# Reshaping a helical minibinder against a DUF4240 protein

The surface covered by the binder was a strongly acidic stretch of helices and loops on a DUF4240 domain-containing protein from Polyangiaceae. A few leucine, valine and phenylalanine side chains lay among its glutamates and aspartates.

Target sequence: MEDEQPFRPTDISEWFWTLIRKAGKNRETLRALLSTLSRDEIHRFHREFEDASVELQTDPFLQHIDEDESEDGVEDIANWVVSQGFEVYQDVWDHPSHIPPHVDVGNREDLYGIAGEVYAARFSQSIGEHEEEDDEENDDDDD

Starting binder sequence: SKWREARRLKYTYKRLRRRYNERDFRELLRLIREARERYRNDPEAREYLDDLLREAEEFVRRANQ

The two are predicted to dock like this:
């Protein structure tokens, strides 16, 4: 059993970062991309987004965010960095002082939440209630 | 301020629950309990920390099953 493997930006999959790059900081482009994915893949994207985001919401990054930012504001800043793609994320990771101290509320480049919207629209269920389909179950596409 | 400390504990919880490490989580719980005692006479801070502690303890119970 390995002890305490620290997080690295490459722990977030290349698949995730490729989707972010293809979205081009455009919410509707991401929506279209995610709408072509399976239920499990949409959930995976959502989870990887959150995994990447929460790593920026503690020190050493938090100390560079304006102290008057609300909890939602701190999350918005982290989500914005994830939305900028791997290169920006890696730069902030290597140089914590590069994290923006503030972002505008309602920033159109923020890609967080789109997976939840697509998931709810397609499956009539909150993405937070996602249950992985059993690995033993082959989805029968037999027509 | 009290909110700075309490919020940092919540952010740490948010991170640790996604990449569970037993040692770090035990230290987190200890710090939350210390903060609860430090702010025992402040109803808002106490309630915030009580809620955080309850959620974190439930998470640990489930992680150890």
């Amino acid at each position: 059993m390995e002890d305490e493997q620290p997080f690295r930006p490459t722990d977030i999959s290349e698949w995730f970062w490729t989707l972010i790059r293809k979205a081009g900081k455009n919410r509707e482009t991401l929506r279209a991309l995610l709408s072509t994915l399976s239920r499990d893949e949409i959930h995976r994207f959502h989870r990887e987004f959150e995994d990447a985001s929460v790593e920026l919401q503690t020190d050493p990054f938090l100390q560079h965010i304006d102290e008057d930012e609300s909890e939602d504001g701190v999350e918005d800043i982290a989500n914005w960095v994830v939305s900028q793609g791997f290169e920006v994320y890696q730069d902030v990771w290597d140089h914590p002082s590069h994290i923006p101290p503030h972002v505008d509320v309602g920033n159109r480049e923020d890609l967080y939440g789109i997976a939840g919207e697509v998931y709810a629209a397609r499956f009539s269920q909150s993405i937070g209630e996602h249950e992985e389909e059993d690995d033993e179950e082959n989805d029968d596409d037999d027509d | 301020s009290k909110w700075r400390e309490a919020r940092r504990l919540k952010y740490t919880y948010k991170r640790l629950r996604r990449r569970y490490n037993e040692r770090d989580f035990r230290e987190l719980l200890r710090l939350i309990r210390e903060a609860r005692e430090r702010y025992r006479n402040d109803p808002e801070a106490r309630e915030y920390l009580d809620d955080l502690l309850r959620e974190a303890e439930e998470f640990v119970r489930r992680a150890n099953q």

The 65-residue binder had three helices. The first laid arginines, lysines and Y11 along the target, helped by R19 in the following loop and Y48 in the third helix. Residues below are the binder's unless assigned to the target.

All complexes were computer models, so every outcome is a prediction of binding, not a measurement. Each variant was built on, and compared with, the best design so far, called the incumbent.

## Y11→F and L31→Q

Y11 rested against target Q57, L62, E71 and V74, while L31, in the second helix, had no consistent contact. The variant ranked higher and became the incumbent.

F11 kept the same partners and Q31 stayed clear, although R8 lost its salt bridge to target D59. Shedding a hydroxyl may have suited this partly nonpolar site, but the two changes were not separated.

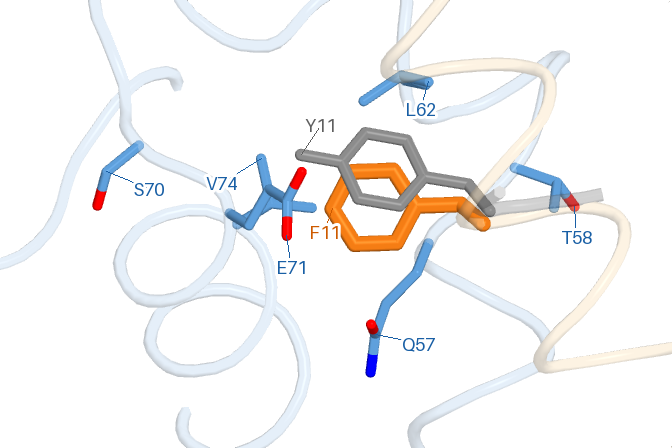
Y11→F near target Q57, L62, E71 and V74, with the old side chain gray, the new one orange and target residues blue. These views use one predicted model apiece and draw its polar contacts as dashes; the text counts only contacts that most of the models share.

## F11→Y and R15→L

F11 occupied that same site, and R15 lay along target V54, E55 and T58. This pair ranked lower.

Y11 kept the ring's contacts and the bridge from R8 to target D59 returned, but L15 reached only target E55. The shorter, uncharged side chain may have cost coverage, or the restored hydroxyl may have hurt.

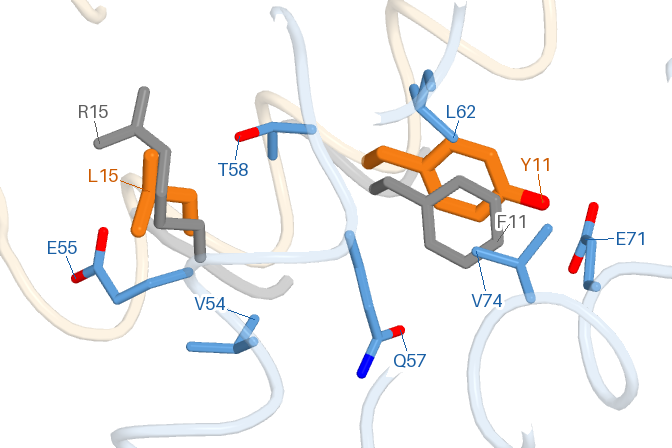
F11→Y and R15→L amid target V54, E55, Q57, T58 and L62.

## R8→Q and T12→L

R8 leaned on target L62, and T12 only grazed target T58. The incumbent ranked higher than this variant.

Q8 touched target T58 and L62 and hydrogen-bonded to the backbone of target D59, while L12 remained marginal. R19 slipped off target F7. The new contacts perhaps failed to repay the loss of a positive charge.

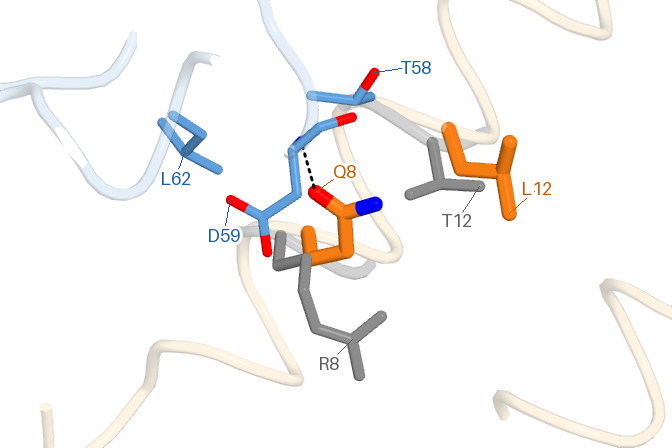
R8→Q and T12→L beside target T58, D59 and L62.

## R15→A and R23→E

R15 spanned target V54, E55 and T58, whereas R23, in the second helix, had no lasting partner. The variant ranked far lower.

No reliable pose emerged. Alanine removed most of a contacting side chain, and both changes made the binder less positive, which probably suited an acidic target poorly.

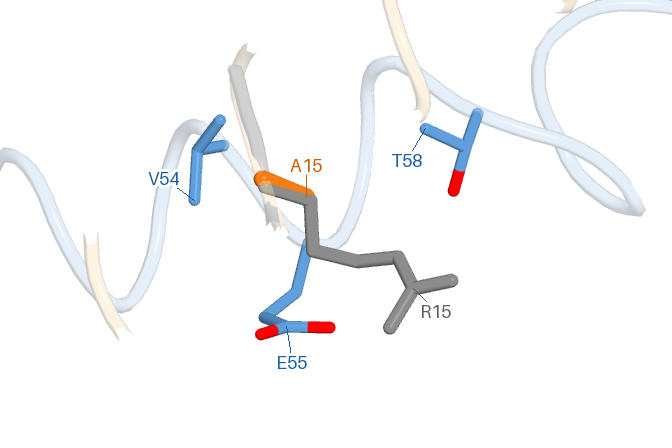
R15→A near target V54, E55 and T58.

## F11→L, R18→Y and Y48→Q

F11 sat by target L62 and V74. R18 formed salt bridges with target E50 and D51 and a hydrogen bond to the backbone of target R47, and Y48 hydrogen-bonded to target E71. Together the changes ranked far lower.

The binder could not be placed with confidence. Tyrosine cannot form salt bridges, but with three sites altered, no single cause stood out.

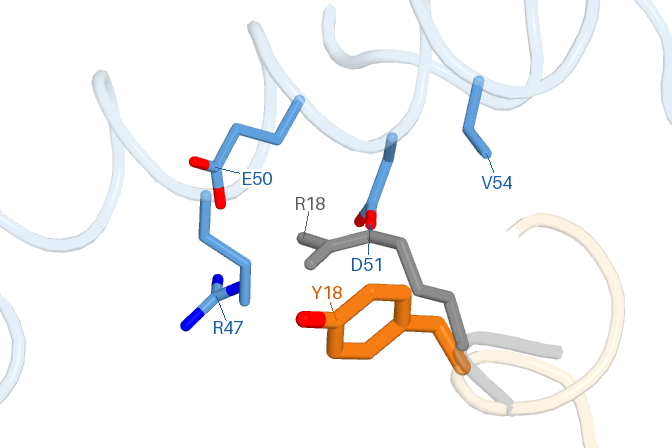
R18→Y near target R47, E50, D51 and V54, with the variant laid onto the earlier design's pose.

## Y48→V

Y48 both touched and hydrogen-bonded to target E71. Valine in its place ranked lower.

V48 had no steady contact with the target. Short and lacking a hydrogen-bond donor, it apparently could not do tyrosine's job from the third helix.

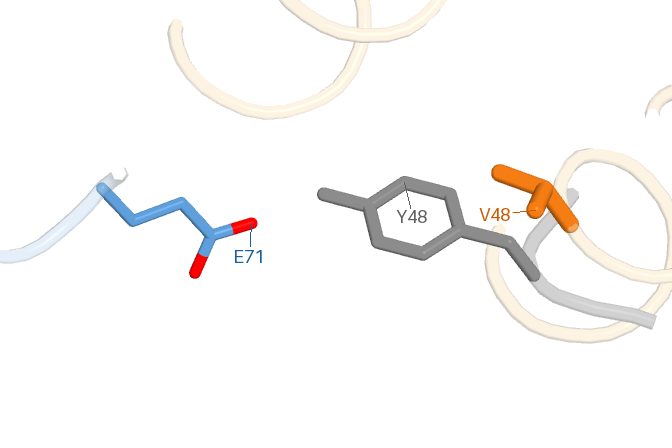
Y48→V opposite target E71.

## R8→M and K14→D

R8 contacted target L62, and K14 donated a hydrogen bond to target Q57. The result ranked far below the incumbent.

Its placement was uncertain. Two positive charges disappeared and a negative one arrived near target E75, making repulsion a plausible explanation.

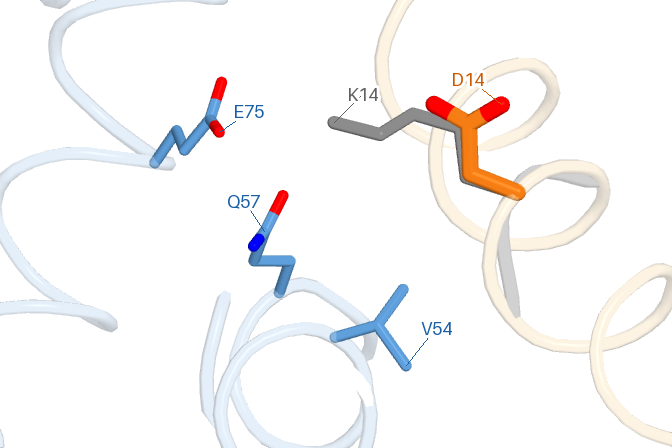
K14→D near target V54, Q57 and E75, with the variant laid onto the earlier design's pose.

## R7→F and R15→Y

R7 hydrogen-bonded to the backbone of target E69, and R15 covered target V54, E55 and T58. With both made aromatic, the design ranked far lower.

F7 settled against target S70 and E71, but Y15 touched only target E55, and R4 lost its salt bridge to target E67. Reduced coverage at position 15 and the lost charges could both have contributed.

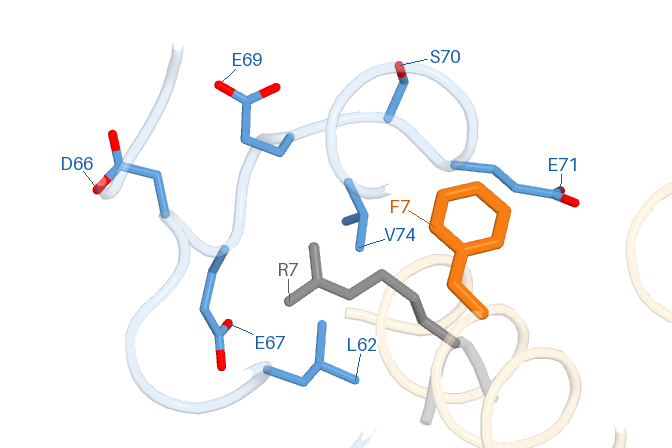
R7→F beside target E67, E69, S70 and E71.

## Y48→H

Y48 still supplied its hydrogen bond to target E71. This single change ranked far lower.

No dependable pose was found. Histidine can donate a hydrogen bond but has less reach than tyrosine. The contacts did not explain why it fared worse than valine.

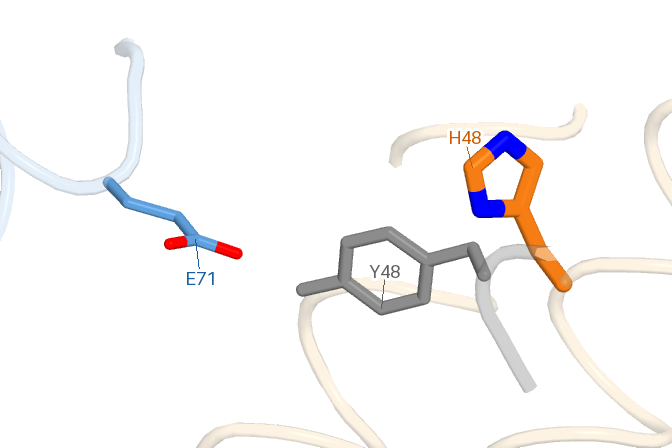
Y48→H opposite target E71.

## F11→K and R15→Y

F11 lay among target Q57, L62, E71 and V74, with R15 one helical turn along, over target E55. The variant ranked far lower.

The modeled arrangement was unreliable. Lysine matched the target's overall charge but probably suited its leucine and valine poorly, and tyrosine at 15 was again a possible liability.

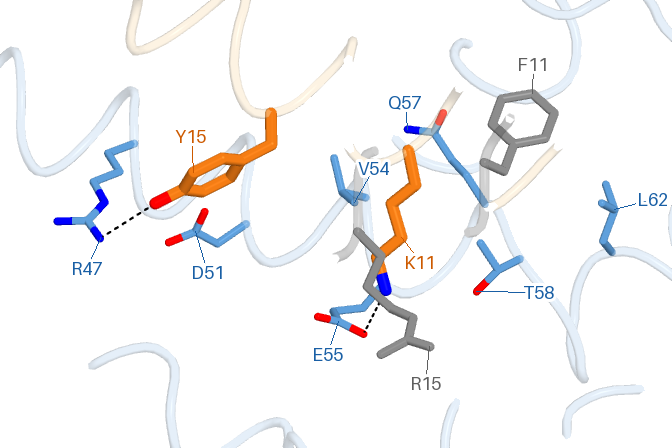
F11→K and R15→Y near target V54, E55, Q57, T58 and L62.

## R15→T and R19→Y

R15 stretched over target V54, E55 and T58, and R19 rested on target F7. Replacing both gave a design that ranked far lower.

It had no convincing pose. Two charges were lost, and short, branched threonine likely could not cover the same ground as arginine.

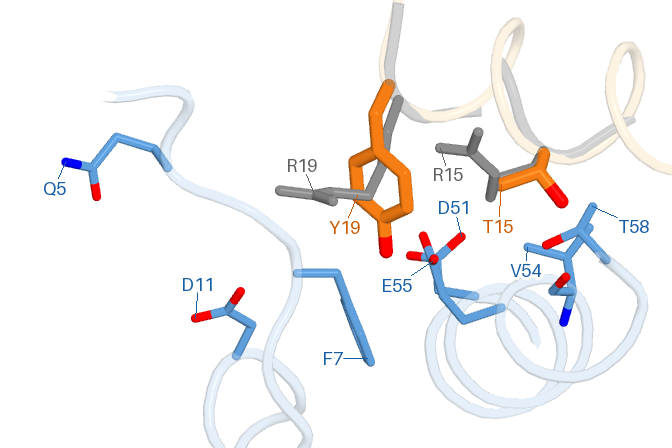
R15→T and R19→Y near target F7, D11, E55 and T58, with the variant laid onto the earlier design's pose.

## F11→R and R18→Y

F11 touched target L62 and V74, while R18 paired with target E50 and D51. This combination ranked far lower.

Its position on the target was unresolved. Net charge was unchanged, suggesting that the placement of charged and aromatic groups mattered, not just their total.

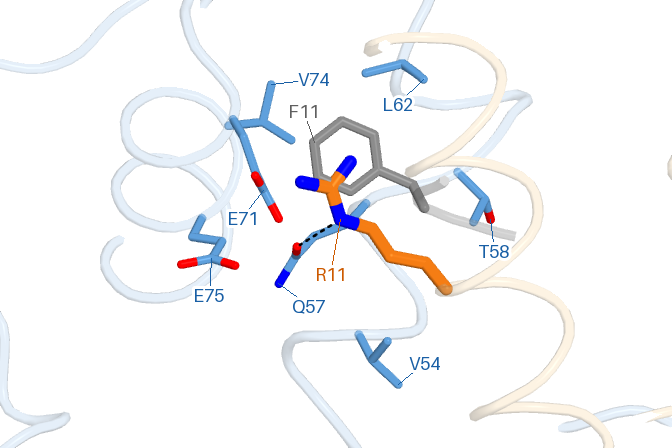
F11→R among target Q57, L62, E71 and V74.

## F11→H and R15→I

F11 and R15 together covered the target from V54 to L62, with F11 also reaching target E71 and V74. The incumbent ranked far higher than the variant.

No trustworthy contacts could be read. A smaller, polar ring at 11, a shorter, neutral chain at 15, or both may have disrupted the fit.

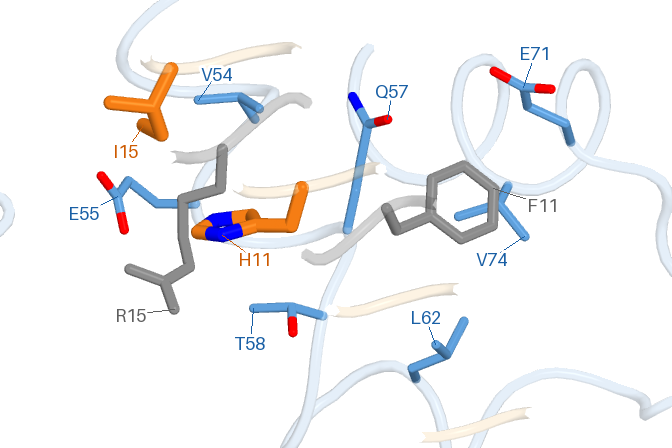
F11→H and R15→I near target V54, E55, L62 and V74.

## T12→L, R38→K and E55→D

T12 brushed target T58. R38 in the second helix and the binder's own E55 in the third had no regular target contact. The variant ranked higher, and all three changes were carried forward.

L12 now packed against target T58, while K38 and D55 stayed clear. R4 traded its bridge to target E67 for contact with target L62 and hydrogen bonds to the backbone of target I65 and D66. Leucine's larger nonpolar surface may have helped, though it was not tested alone and had earlier ranked lower alongside Q8.

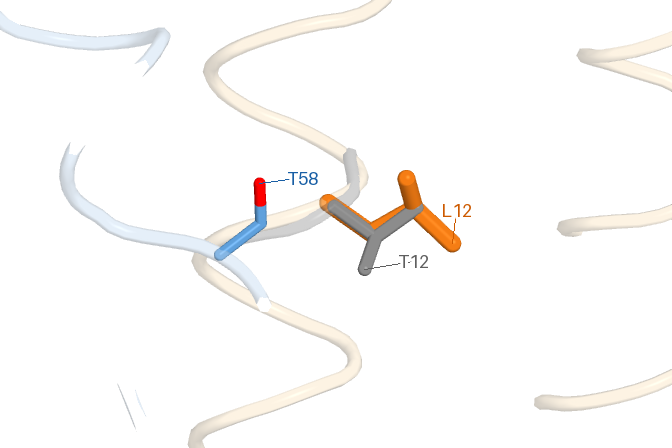
T12→L beside target T58.

## R7→M

In the new incumbent, R7 only skimmed target E67, E69, S70 and E71. Methionine ranked higher and was kept.

M7 lay against target S70 and E71, and R18 gained contact with target D51 while moving away from the like charge of target R47. A flexible, nonpolar chain that packed was evidently worth more than a loosely engaged charge. Phenylalanine had reached the same partners, so its poor showing may have owed much to the accompanying Y15.

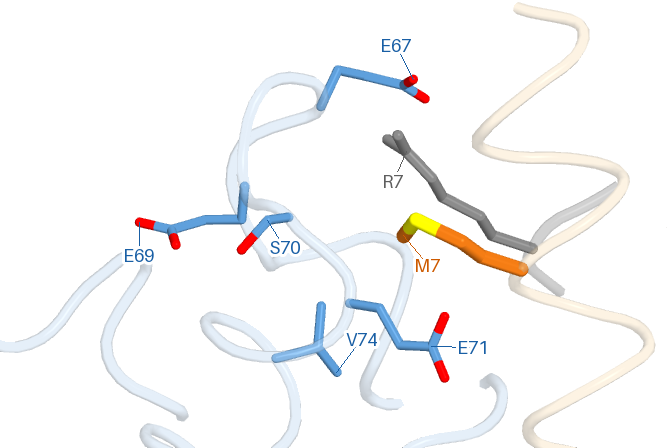
R7→M beside target E67, E69, S70, E71 and V74.

## F11→L, K14→A and R18→G

F11 held its usual site. K14 now engaged target V54, Q57 and E75, and R18 still bridged target E50 and D51. The triple change ranked far lower.

The model gave no secure placement. Trimming these side chains removed a ring and the groups behind several salt bridges, and glycine may also have loosened the helix.

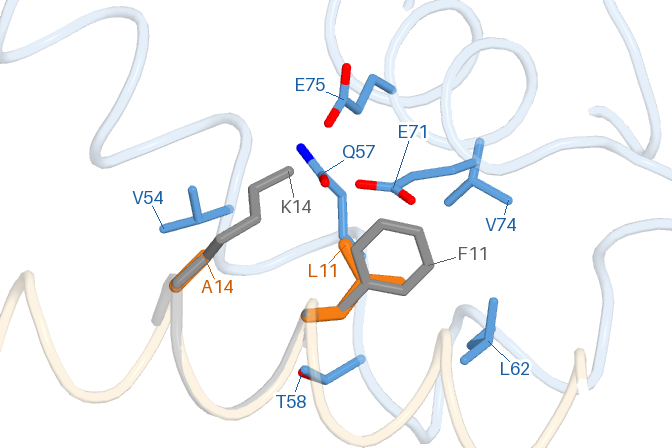
F11→L and K14→A near target Q57, L62, V74 and E75, with the variant laid onto the earlier design's pose.

## R8→Q

R8 touched only target L62. Glutamine, tried on its own, ranked lower.

Q8 shifted to target T58 and D59, hydrogen-bonding to the latter's backbone, while R19 lost a hydrogen bond to the backbone of target Q5. Arginine's charge may have helped even without a stable salt bridge.

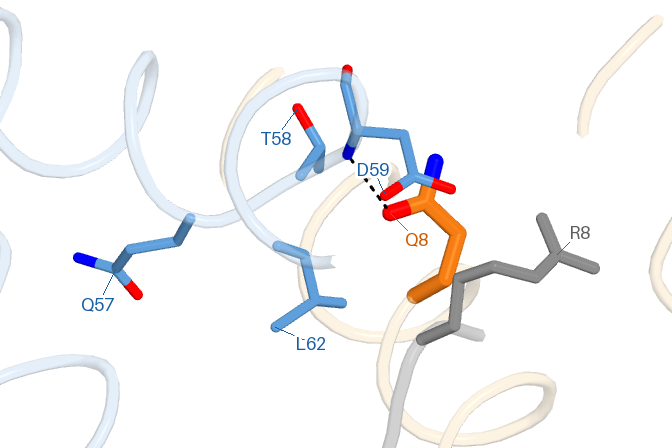
R8→Q near target Q57, T58, D59 and L62.

## R8→Q and F25→M

R8 again started against target L62, and F25, in the second helix, had no persistent target contact. The pair ranked lower.

Q8 repeated its contacts with target T58 and D59, M25 stayed away, and F11 lost touch with target L62. The outcome resembled that of glutamine alone.

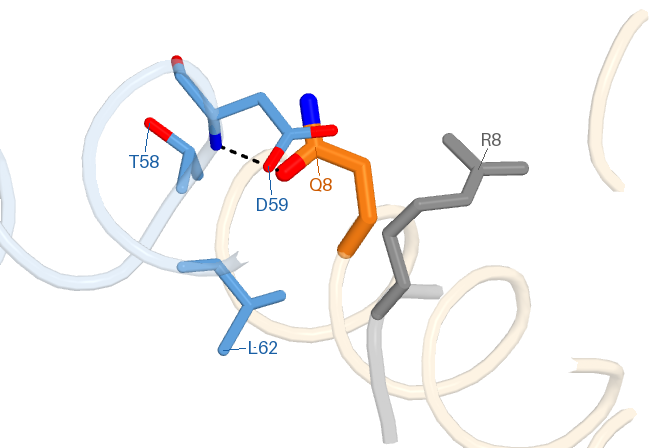
R8→Q beside target T58, D59 and L62.

## The final design and what the target favors

The best design carried R7→M, Y11→F, T12→L, L31→Q, R38→K and E55→D. It ranked far higher than the start, and its predicted interface was confident.

Final binder sequence: SKWREAMRLKFLYKRLRRRYNERDFRELLRQIREAREKYRNDPEAREYLDDLLRDAEEFVRRANQ

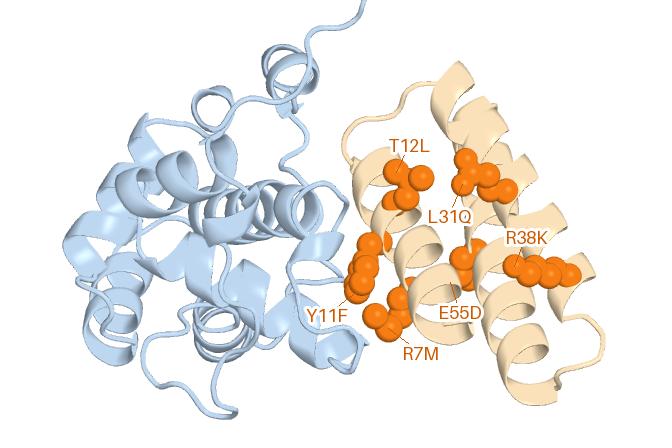
The final complex, with the target pale blue, the binder pale orange and side chains that differ from the start as orange spheres.

The predictions favored a first helix with nonpolar contacts set among long, positive side chains. F11 sat by target L62 and V74, M7 on target S70 and E71, and L12 on target T58, although only methionine's benefit was isolated.

Around them, R4 paired with target E67, K10 with target E71, K14 with target E75, R18 with target E50 and D51, and R19 with target D11. R15 spanned target V54, E55 and T58. Single changes supported arginine over glutamine at 8, and tyrosine, hydrogen-bonded to target E71, over valine or histidine at 48.

The models argued against losing the charge at 14, 15 or 18 and against replacing F11, though that evidence came from combined changes. Positive charge was not favored everywhere: at position 7, where arginine had no firm partner, a side chain that packed ranked higher.